The surface we were trying to cover was helical, with acidic and polar side chains set among leucines, a valine, a phenylalanine and a methionine. It belonged to a GTP-binding protein from Flavobacteriales, and our sequence may represent just one domain of it.

The target sequence was: MITKHPIYQDFPEYADKIKDLYHHNDEFQVLLHSYTELDDKIYKIETDQELAMDDELSQLRKDRVFLKDMIYNYLQQN

The binder was a nanobody, which started as: QVQLVESGGGVVQPGRSLRLSCAASGFTFSIFGMGWYRQAPGKQRELVARINSGGSTTNYADSVKGRFTISRDNSKNTMYLQMNSLKPEDTAVYYCAAESRSGSKSLPLHWGQGTQVTVSS

Modelled complex:
Amino acid sequence: MITKHPIYQDFPEYADKIKDLYHHNDEFQVLLHSYTELDDKIYKIETDQELAMDDELSQLRKDRVFLKDMIYNYLQQN
Amino acid sequence: QVQLVESGGGVVQPGRSLRLSCAASGFTFSIFGMGWYRQAPGKQRELVARINSGGSTTNYADSVKGRFTISRDNSKNTMYLQMNSLKPEDTAVYYCAAESRSGSKSLPLHWGQGTQVTVSS
């Protein structure tokens, strides 16, 4: 049941736009990389590859939602 | 709820020092880079100093190198800017920002409300 959360799962209707923005928008590239790195960290904690307290993991999940919302805003505005 | 609250601004004479603080809450401070920016009247907001999430890498605007020092204490969720040898040209509203970073690039994600620094005789 533990899986990574690639951004395309949340925004399948934006797949082409995500690809375009990633290649020509430096700010979007930073956001997407930051999201991916955070998602990888959460995955490592959830699969016992990295240690974290429950409160820390809870906040990291909220941070992931925050980055996802920022990505969505870019998709809506560009 | 993400909050960034600056403090430590004021009115000082040229040559004096001030220390700014930025208290952060509502996010995992230790995984985000942080930056200090400033905006003088009629000018664009400009980067003053930047620090990575671990505190090991800092960058400064040329105009403040050797005078200003950025630091952070991840155990206190606080970033600092020590401003020495202040000049009238340093007069501005100073903002802290939480930044997302990938490689050498960064993106300010959240801003504080700002704190006024005025350097005048």

Residues were numbered sequentially along each chain, without an antibody scheme. Every structure and every effect I describe came from computational prediction, and none was measured.

In the starting model, two binder loops made the contacts. In CDR1, G26, T28, I31 and F32 lay over the target's L38, Q59, L60 and D63. In CDR3, S100, S102, K105 and L107 followed the target from D26 to S34, while L109 and H110 reached the patch around its F66 and M70. Each variant was made from the best design so far and compared with it.

We began with three replacements in the binder, F27->D, R101->E and S106->M, and predicted affinity fell sharply. The original residues had only grazed the target, F27 at Q59 and D63, R101 at V30 and S34, and S106 at V30. The variant had no reliable pose from which to read new contacts. Adding negative charge near an acidic surface may have hurt, but no single replacement could be blamed.

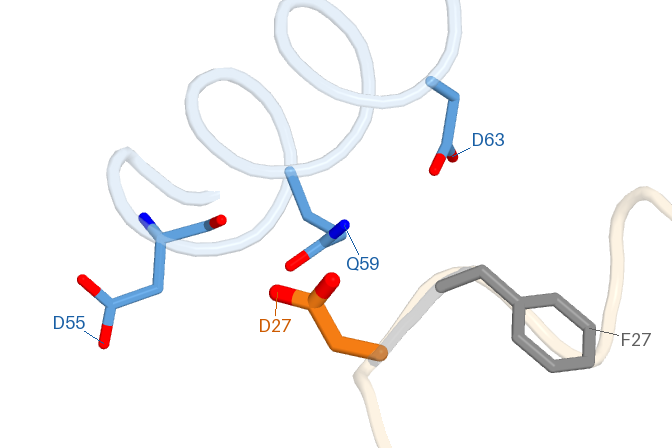
F27->D is overlaid on the earlier pose near target D55, Q59 and D63, with the old side chain gray, the new one orange and target residues blue. Each close-up shows one of several predicted models, with close polar atoms joined by dashes; only those that persist from model to model count as bonds in the text.

Next came I31->K, which was predicted to bind far worse. The binder's isoleucine had rested against the target's L38 and L60. The lysine could not be placed with confidence, but a charged tip would plausibly be a poor partner for those leucines.

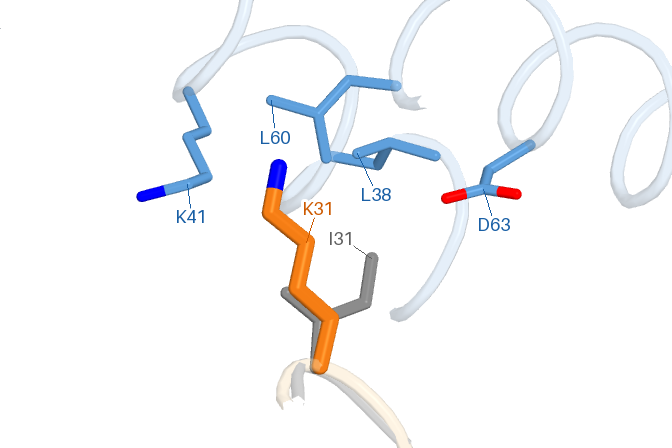
I31->K is laid onto the earlier pose beside target L38, K41, L60 and D63.

With T28->N, predicted affinity decreased steeply. Threonine had leaned on the target's L60 and hydrogen-bonded to D63 through both backbone and side chain. Asparagine's contacts were uncertain. It can also form hydrogen bonds, so perhaps what mattered was threonine's compact pairing of a hydroxyl and a methyl group.

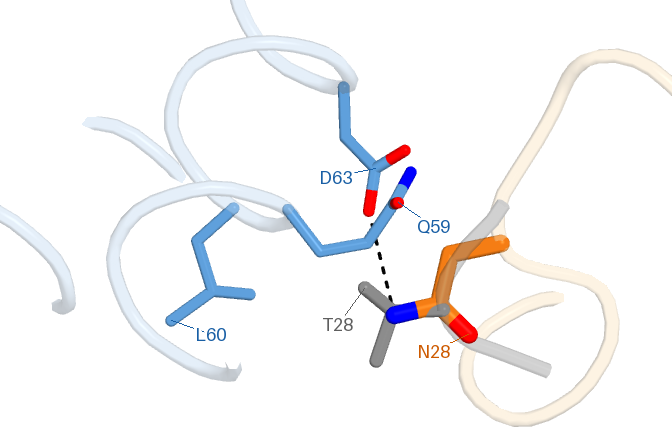
T28->N appears with target Q59, L60 and D63.

At the same position, T28->Q was predicted to bind much worse too. No dependable pose showed the longer amide taking over threonine's contacts with target L60 and D63. Extra reach was apparently no substitute for threonine's shape.

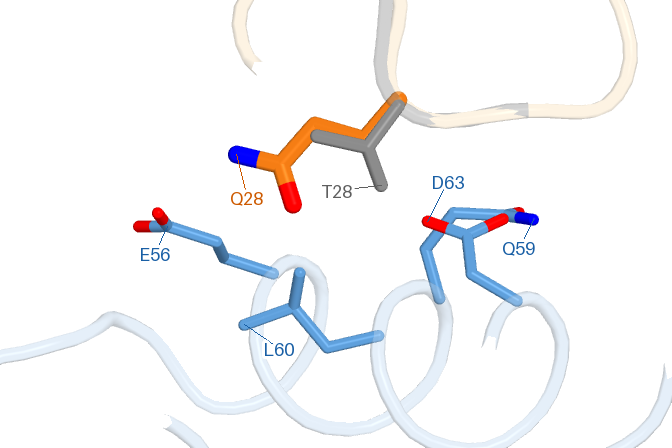
T28->Q is superimposed on the earlier pose, with target E56, Q59, L60 and D63.

Further along CDR1, F32->S brought a large fall in predicted affinity. The ring had lain against the target's D63. The serine's placement was unresolved, but so small a side chain probably could not cover that surface or support the loop in the same way.

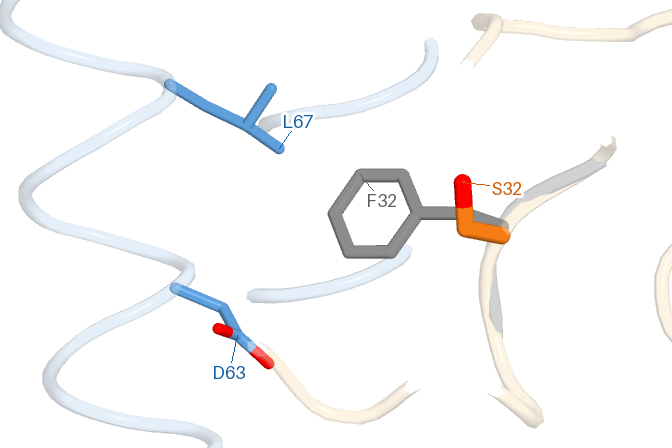
F32->S is set on the earlier pose next to target D63 and L67.

A variant combining F27->P, R101->K and K105->E was predicted to bind far worse. Binder F27 and R101 had been marginal contacts, whereas K105 had lain against target D26, forming a salt bridge with it and a hydrogen bond with Q29. Reversing that charge was an obvious suspect, although proline could also have distorted CDR1. With no trustworthy pose and the replacements made together, the causes stayed entangled.

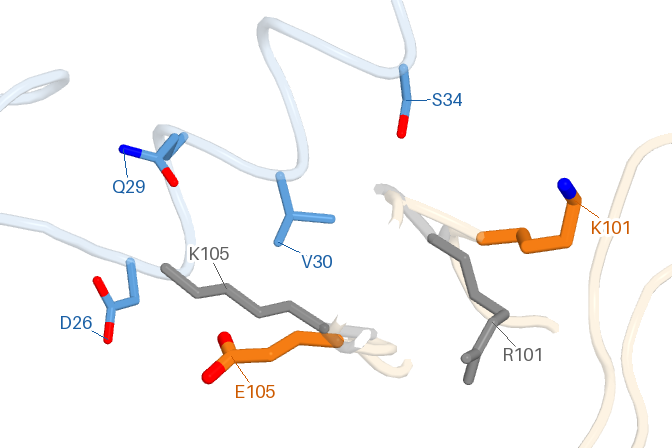
K105->E and R101->K are overlaid on the earlier pose near target D26, Q29, V30 and S34.

Then we had L107->R, and predicted affinity decreased greatly. Leucine had nestled against the target's E27 and L31. You might have expected arginine to pair with that glutamate, but no convincing arrangement emerged. I inferred that this spot suited nonpolar packing better than an added charge.

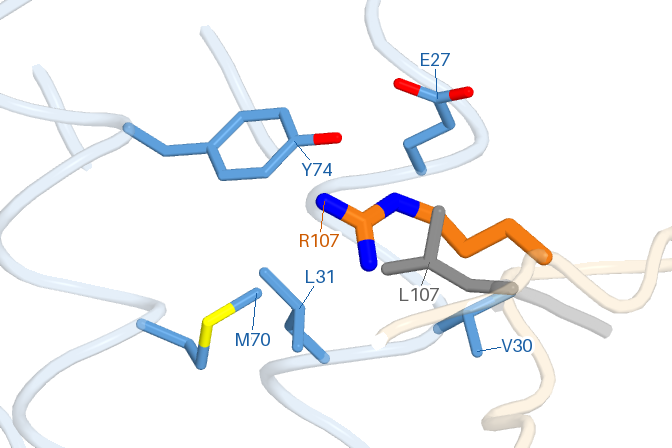
L107->R is placed on the earlier pose among target E27, V30, L31, M70 and Y74.

When G26->H, R101->W and L109->W were made together, predicted affinity fell. Glycine's backbone had hydrogen-bonded to target Q59, arginine had brushed V30 and S34, and leucine had sat against F66 and M70. Each replacement introduced a bulky ring, so crowding was possible, but the new contacts were too uncertain to say. The starting sequence remained the best design so far.

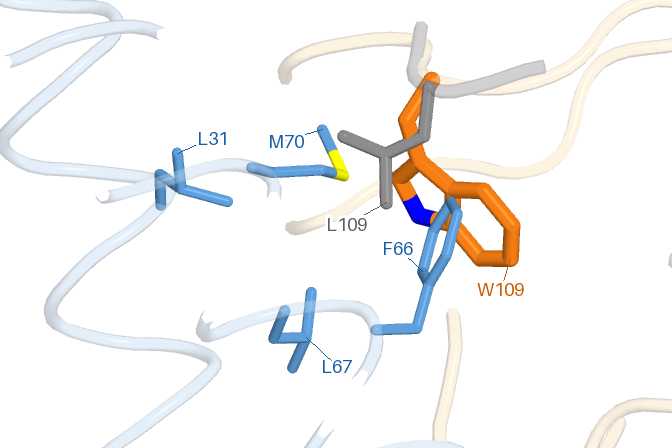
L109->W is shown with target L31, F66, L67 and M70.

With S102->Q, predicted affinity rose. Serine had touched the target's V30 and H33 and hydrogen-bonded to H33. Glutamine kept the packing but lost the hydrogen bond, so the contacts alone did not explain the gain, though a longer side chain may have covered that surface more fully. This variant became the best design so far, and Q102 was carried forward.

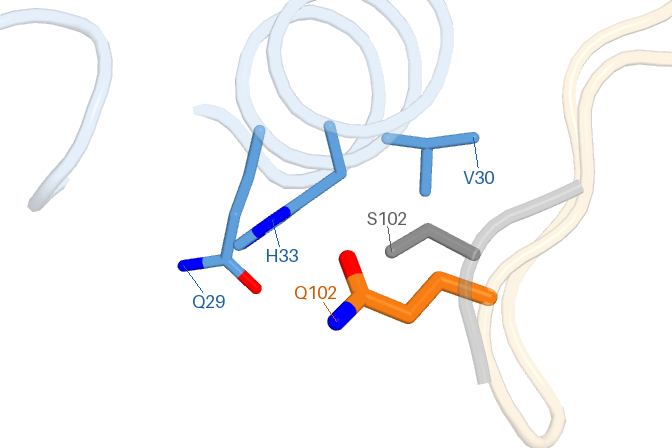
S102->Q appears beside target Q29, V30 and H33.

On that background, K105->R was predicted to bind much worse. Lysine had lain along target D26 and V30, with its salt bridge to D26 and hydrogen bond to Q29. Arginine preserved the charge yet gave no reliable pose, which suggested that its broad, flat tip fitted less well than lysine's small amino group.

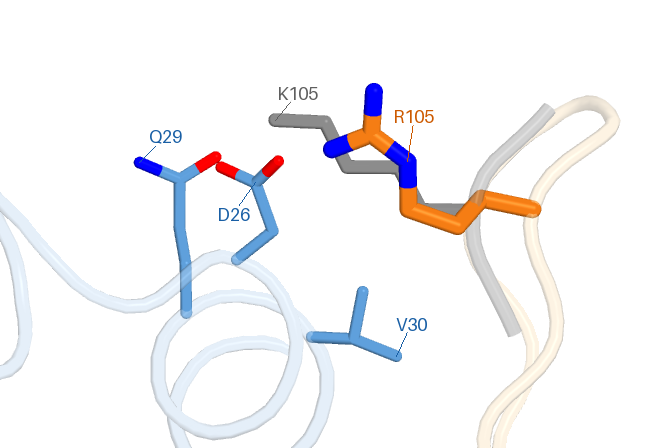
K105->R is drawn with target D26, Q29 and V30.

The uncharged replacement K105->Q also made predicted affinity fall steeply. Glutamine's contacts could not be established, but an amide cannot form a salt bridge with the target's D26. Taken with the arginine result, this implied that the position needed both lysine's charge and its shape.

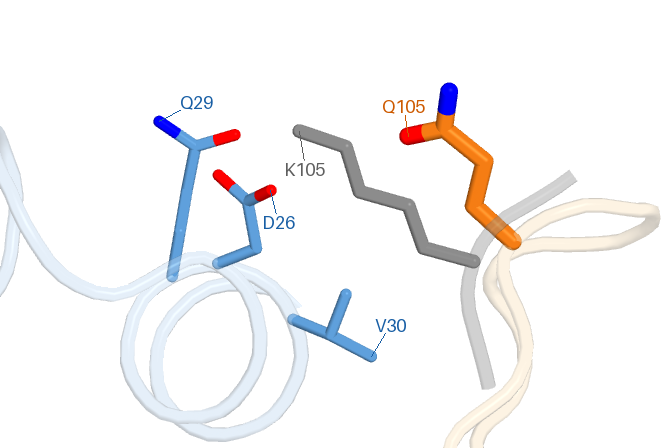
K105->Q is seen alongside target D26, Q29 and V30.

Back in CDR1, T28->Y produced a large decrease in predicted affinity. Threonine had still been holding target L60 and D63, and the tyrosine variant had no well-defined placement. Tyrosine carries its hydroxyl at the far end of a ring, probably too distant to reproduce that close hydrogen bonding.

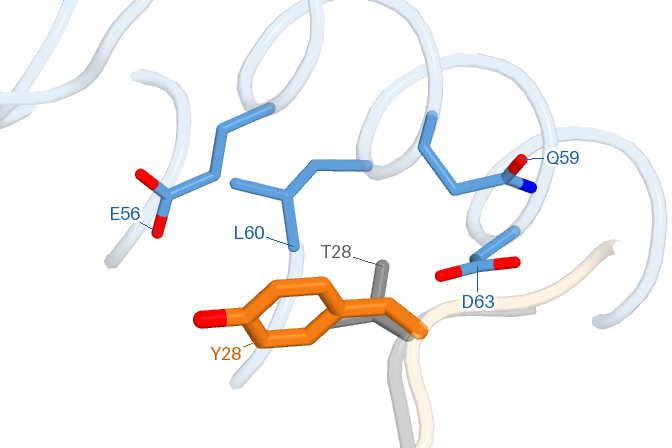
T28->Y is laid over the earlier pose by target E56, Q59, L60 and D63.

The combination of T28->I, I31->N and R101->S was predicted to bind far worse. It removed the threonine hydroxyl that had bonded to target D63, put a polar group where isoleucine had met L38, K41 and L60, and shortened an arginine that hardly reached the target. Either CDR1 replacement could have accounted for the loss, but neither was isolated, and the new pose was unreliable.

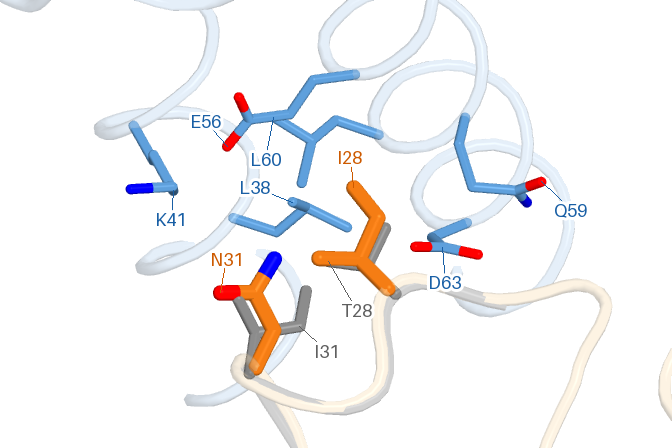
T28->I and I31->N are overlaid on the earlier pose with target L38, K41, E56, Q59, L60 and D63.

In CDR3, S100->G increased predicted affinity. Serine had hydrogen-bonded to the target's S34, whereas glycine only skimmed V30 and S34. Elsewhere, binder L109 moved its packing from target F66 to L67, and binder F32 lost a contact it had acquired with L67. Giving up a hydrogen bond would not ordinarily explain a gain, so perhaps the smaller, more flexible residue let the loop settle differently. G100 joined Q102 in the best design so far.

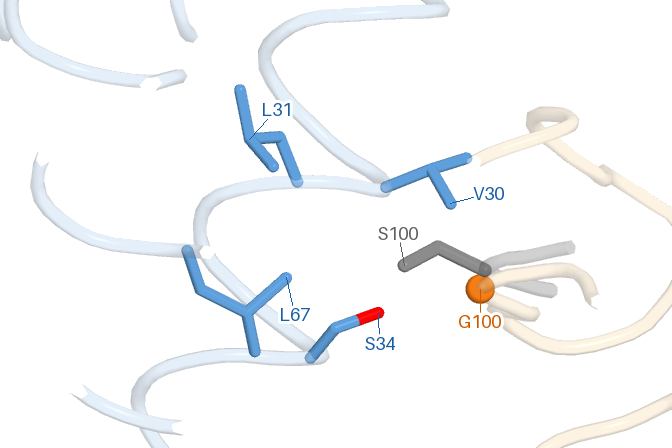
S100->G is shown among target V30, L31, S34 and L67.

The next variant carried F27->Q, T28->R and K105->M, and it was predicted to bind much worse. Phenylalanine had made only glancing contact with target Q59 and D63. Threonine, however, had engaged the target's L60 and D63, and lysine its D26, Q29 and V30. No credible pose emerged, and the replacements could not be separated, but arginine lacks threonine's compact hydroxyl and methionine cannot form a salt bridge, so both loops may have lost an anchor.

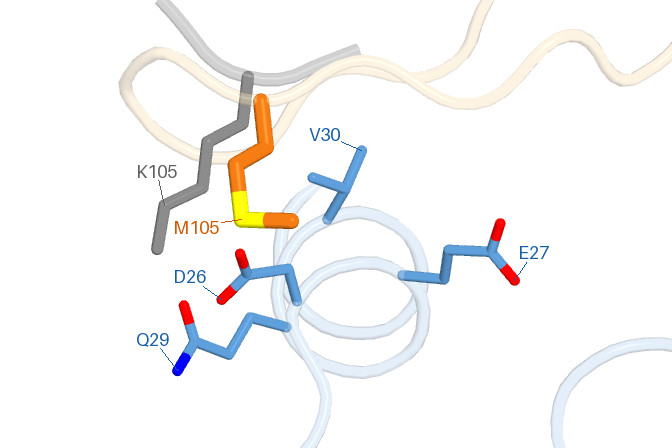
K105->M is superimposed on the earlier pose beside target D26, E27, Q29 and V30.

Then I31->V, R101->Y and L107->I came together, and predicted affinity rose. Valine kept the contacts that isoleucine had been making with target K41 and L60. Where arginine had only brushed target V30, H33 and S34, tyrosine made a backbone hydrogen bond to S34. Binder I107 stayed against target E27 and V30 but gave up leucine's contact with L31, while binder Q102 gained a hydrogen bond to target H33 and left V30.

The replacements at 31 and 107 both preserved a branched, nonpolar side chain, unlike the charged ones tried earlier. The new hydrogen bonds may have helped, but I could not credit any one replacement. All three were carried forward.

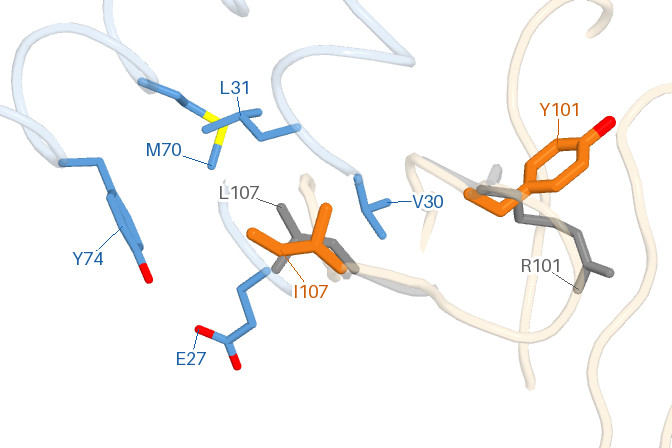
L107->I and R101->Y are drawn with target E27, V30, L31, M70 and Y74.

With Q102->N, predicted affinity decreased. Glutamine had rested against the target's H33 and hydrogen-bonded to it. Asparagine touched both V30 and H33 but made no such bond, perhaps because its amide sat one carbon closer to the backbone. Since serine had once made that bond and still fared less well than glutamine, side-chain length seemed the more consistent explanation. Q102 stayed.

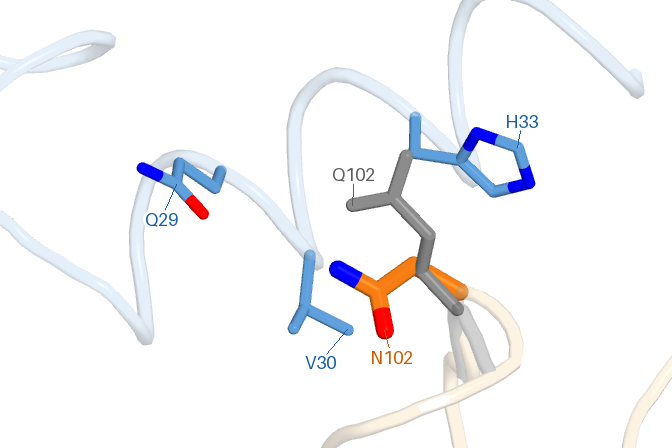
Q102->N appears next to target Q29, V30 and H33.

The best design overall therefore carried I31->V, S100->G, R101->Y, S102->Q and L107->I. It was predicted to bind far better than the starting nanobody, and its interface was modelled with confidence.

Its sequence was: QVQLVESGGGVVQPGRSLRLSCAASGFTFSVFGMGWYRQAPGKQRELVARINSGGSTTNYADSVKGRFTISRDNSKNTMYLQMNSLKPEDTAVYYCAAEGYQGSKSIPLHWGQGTQVTVSS

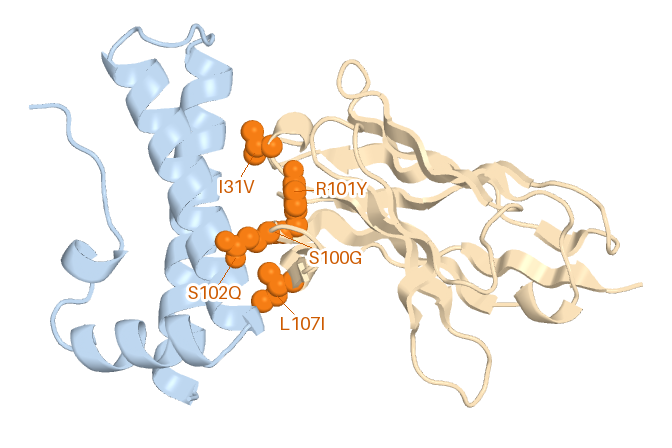
The whole final complex is shown with the target pale blue, the binder pale orange and the side chains that differ from the start as orange spheres.

So what did this target want from a binder? The predictions favored a polar anchor in each loop, each facing a target aspartate. In CDR1 that was the compact threonine at 28, hydrogen-bonded to D63 and resting on L60. In CDR3 it was the lysine at 105, salt-bridged to D26, where even arginine was no substitute.

Around those anchors, they favored branched nonpolar side chains at binder positions 31 and 107, and the phenylalanine at 32 over target D63 and L67. Binder L109 and H110 covered the target's F66, L67 and M70, and binder G26 bonded to Q59 through its backbone, though none of these was varied alone. Near target H33 and S34, the preference was for glycine at 100 and the longer amide of glutamine at 102, with tyrosine at 101 supported only as part of a combination.

The things to avoid, on these predictions, were larger side chains at 28, positive charge at 31 or 107, shrinking the ring at 32 to a small polar group, and changing either the charge or the shape of the lysine at 105.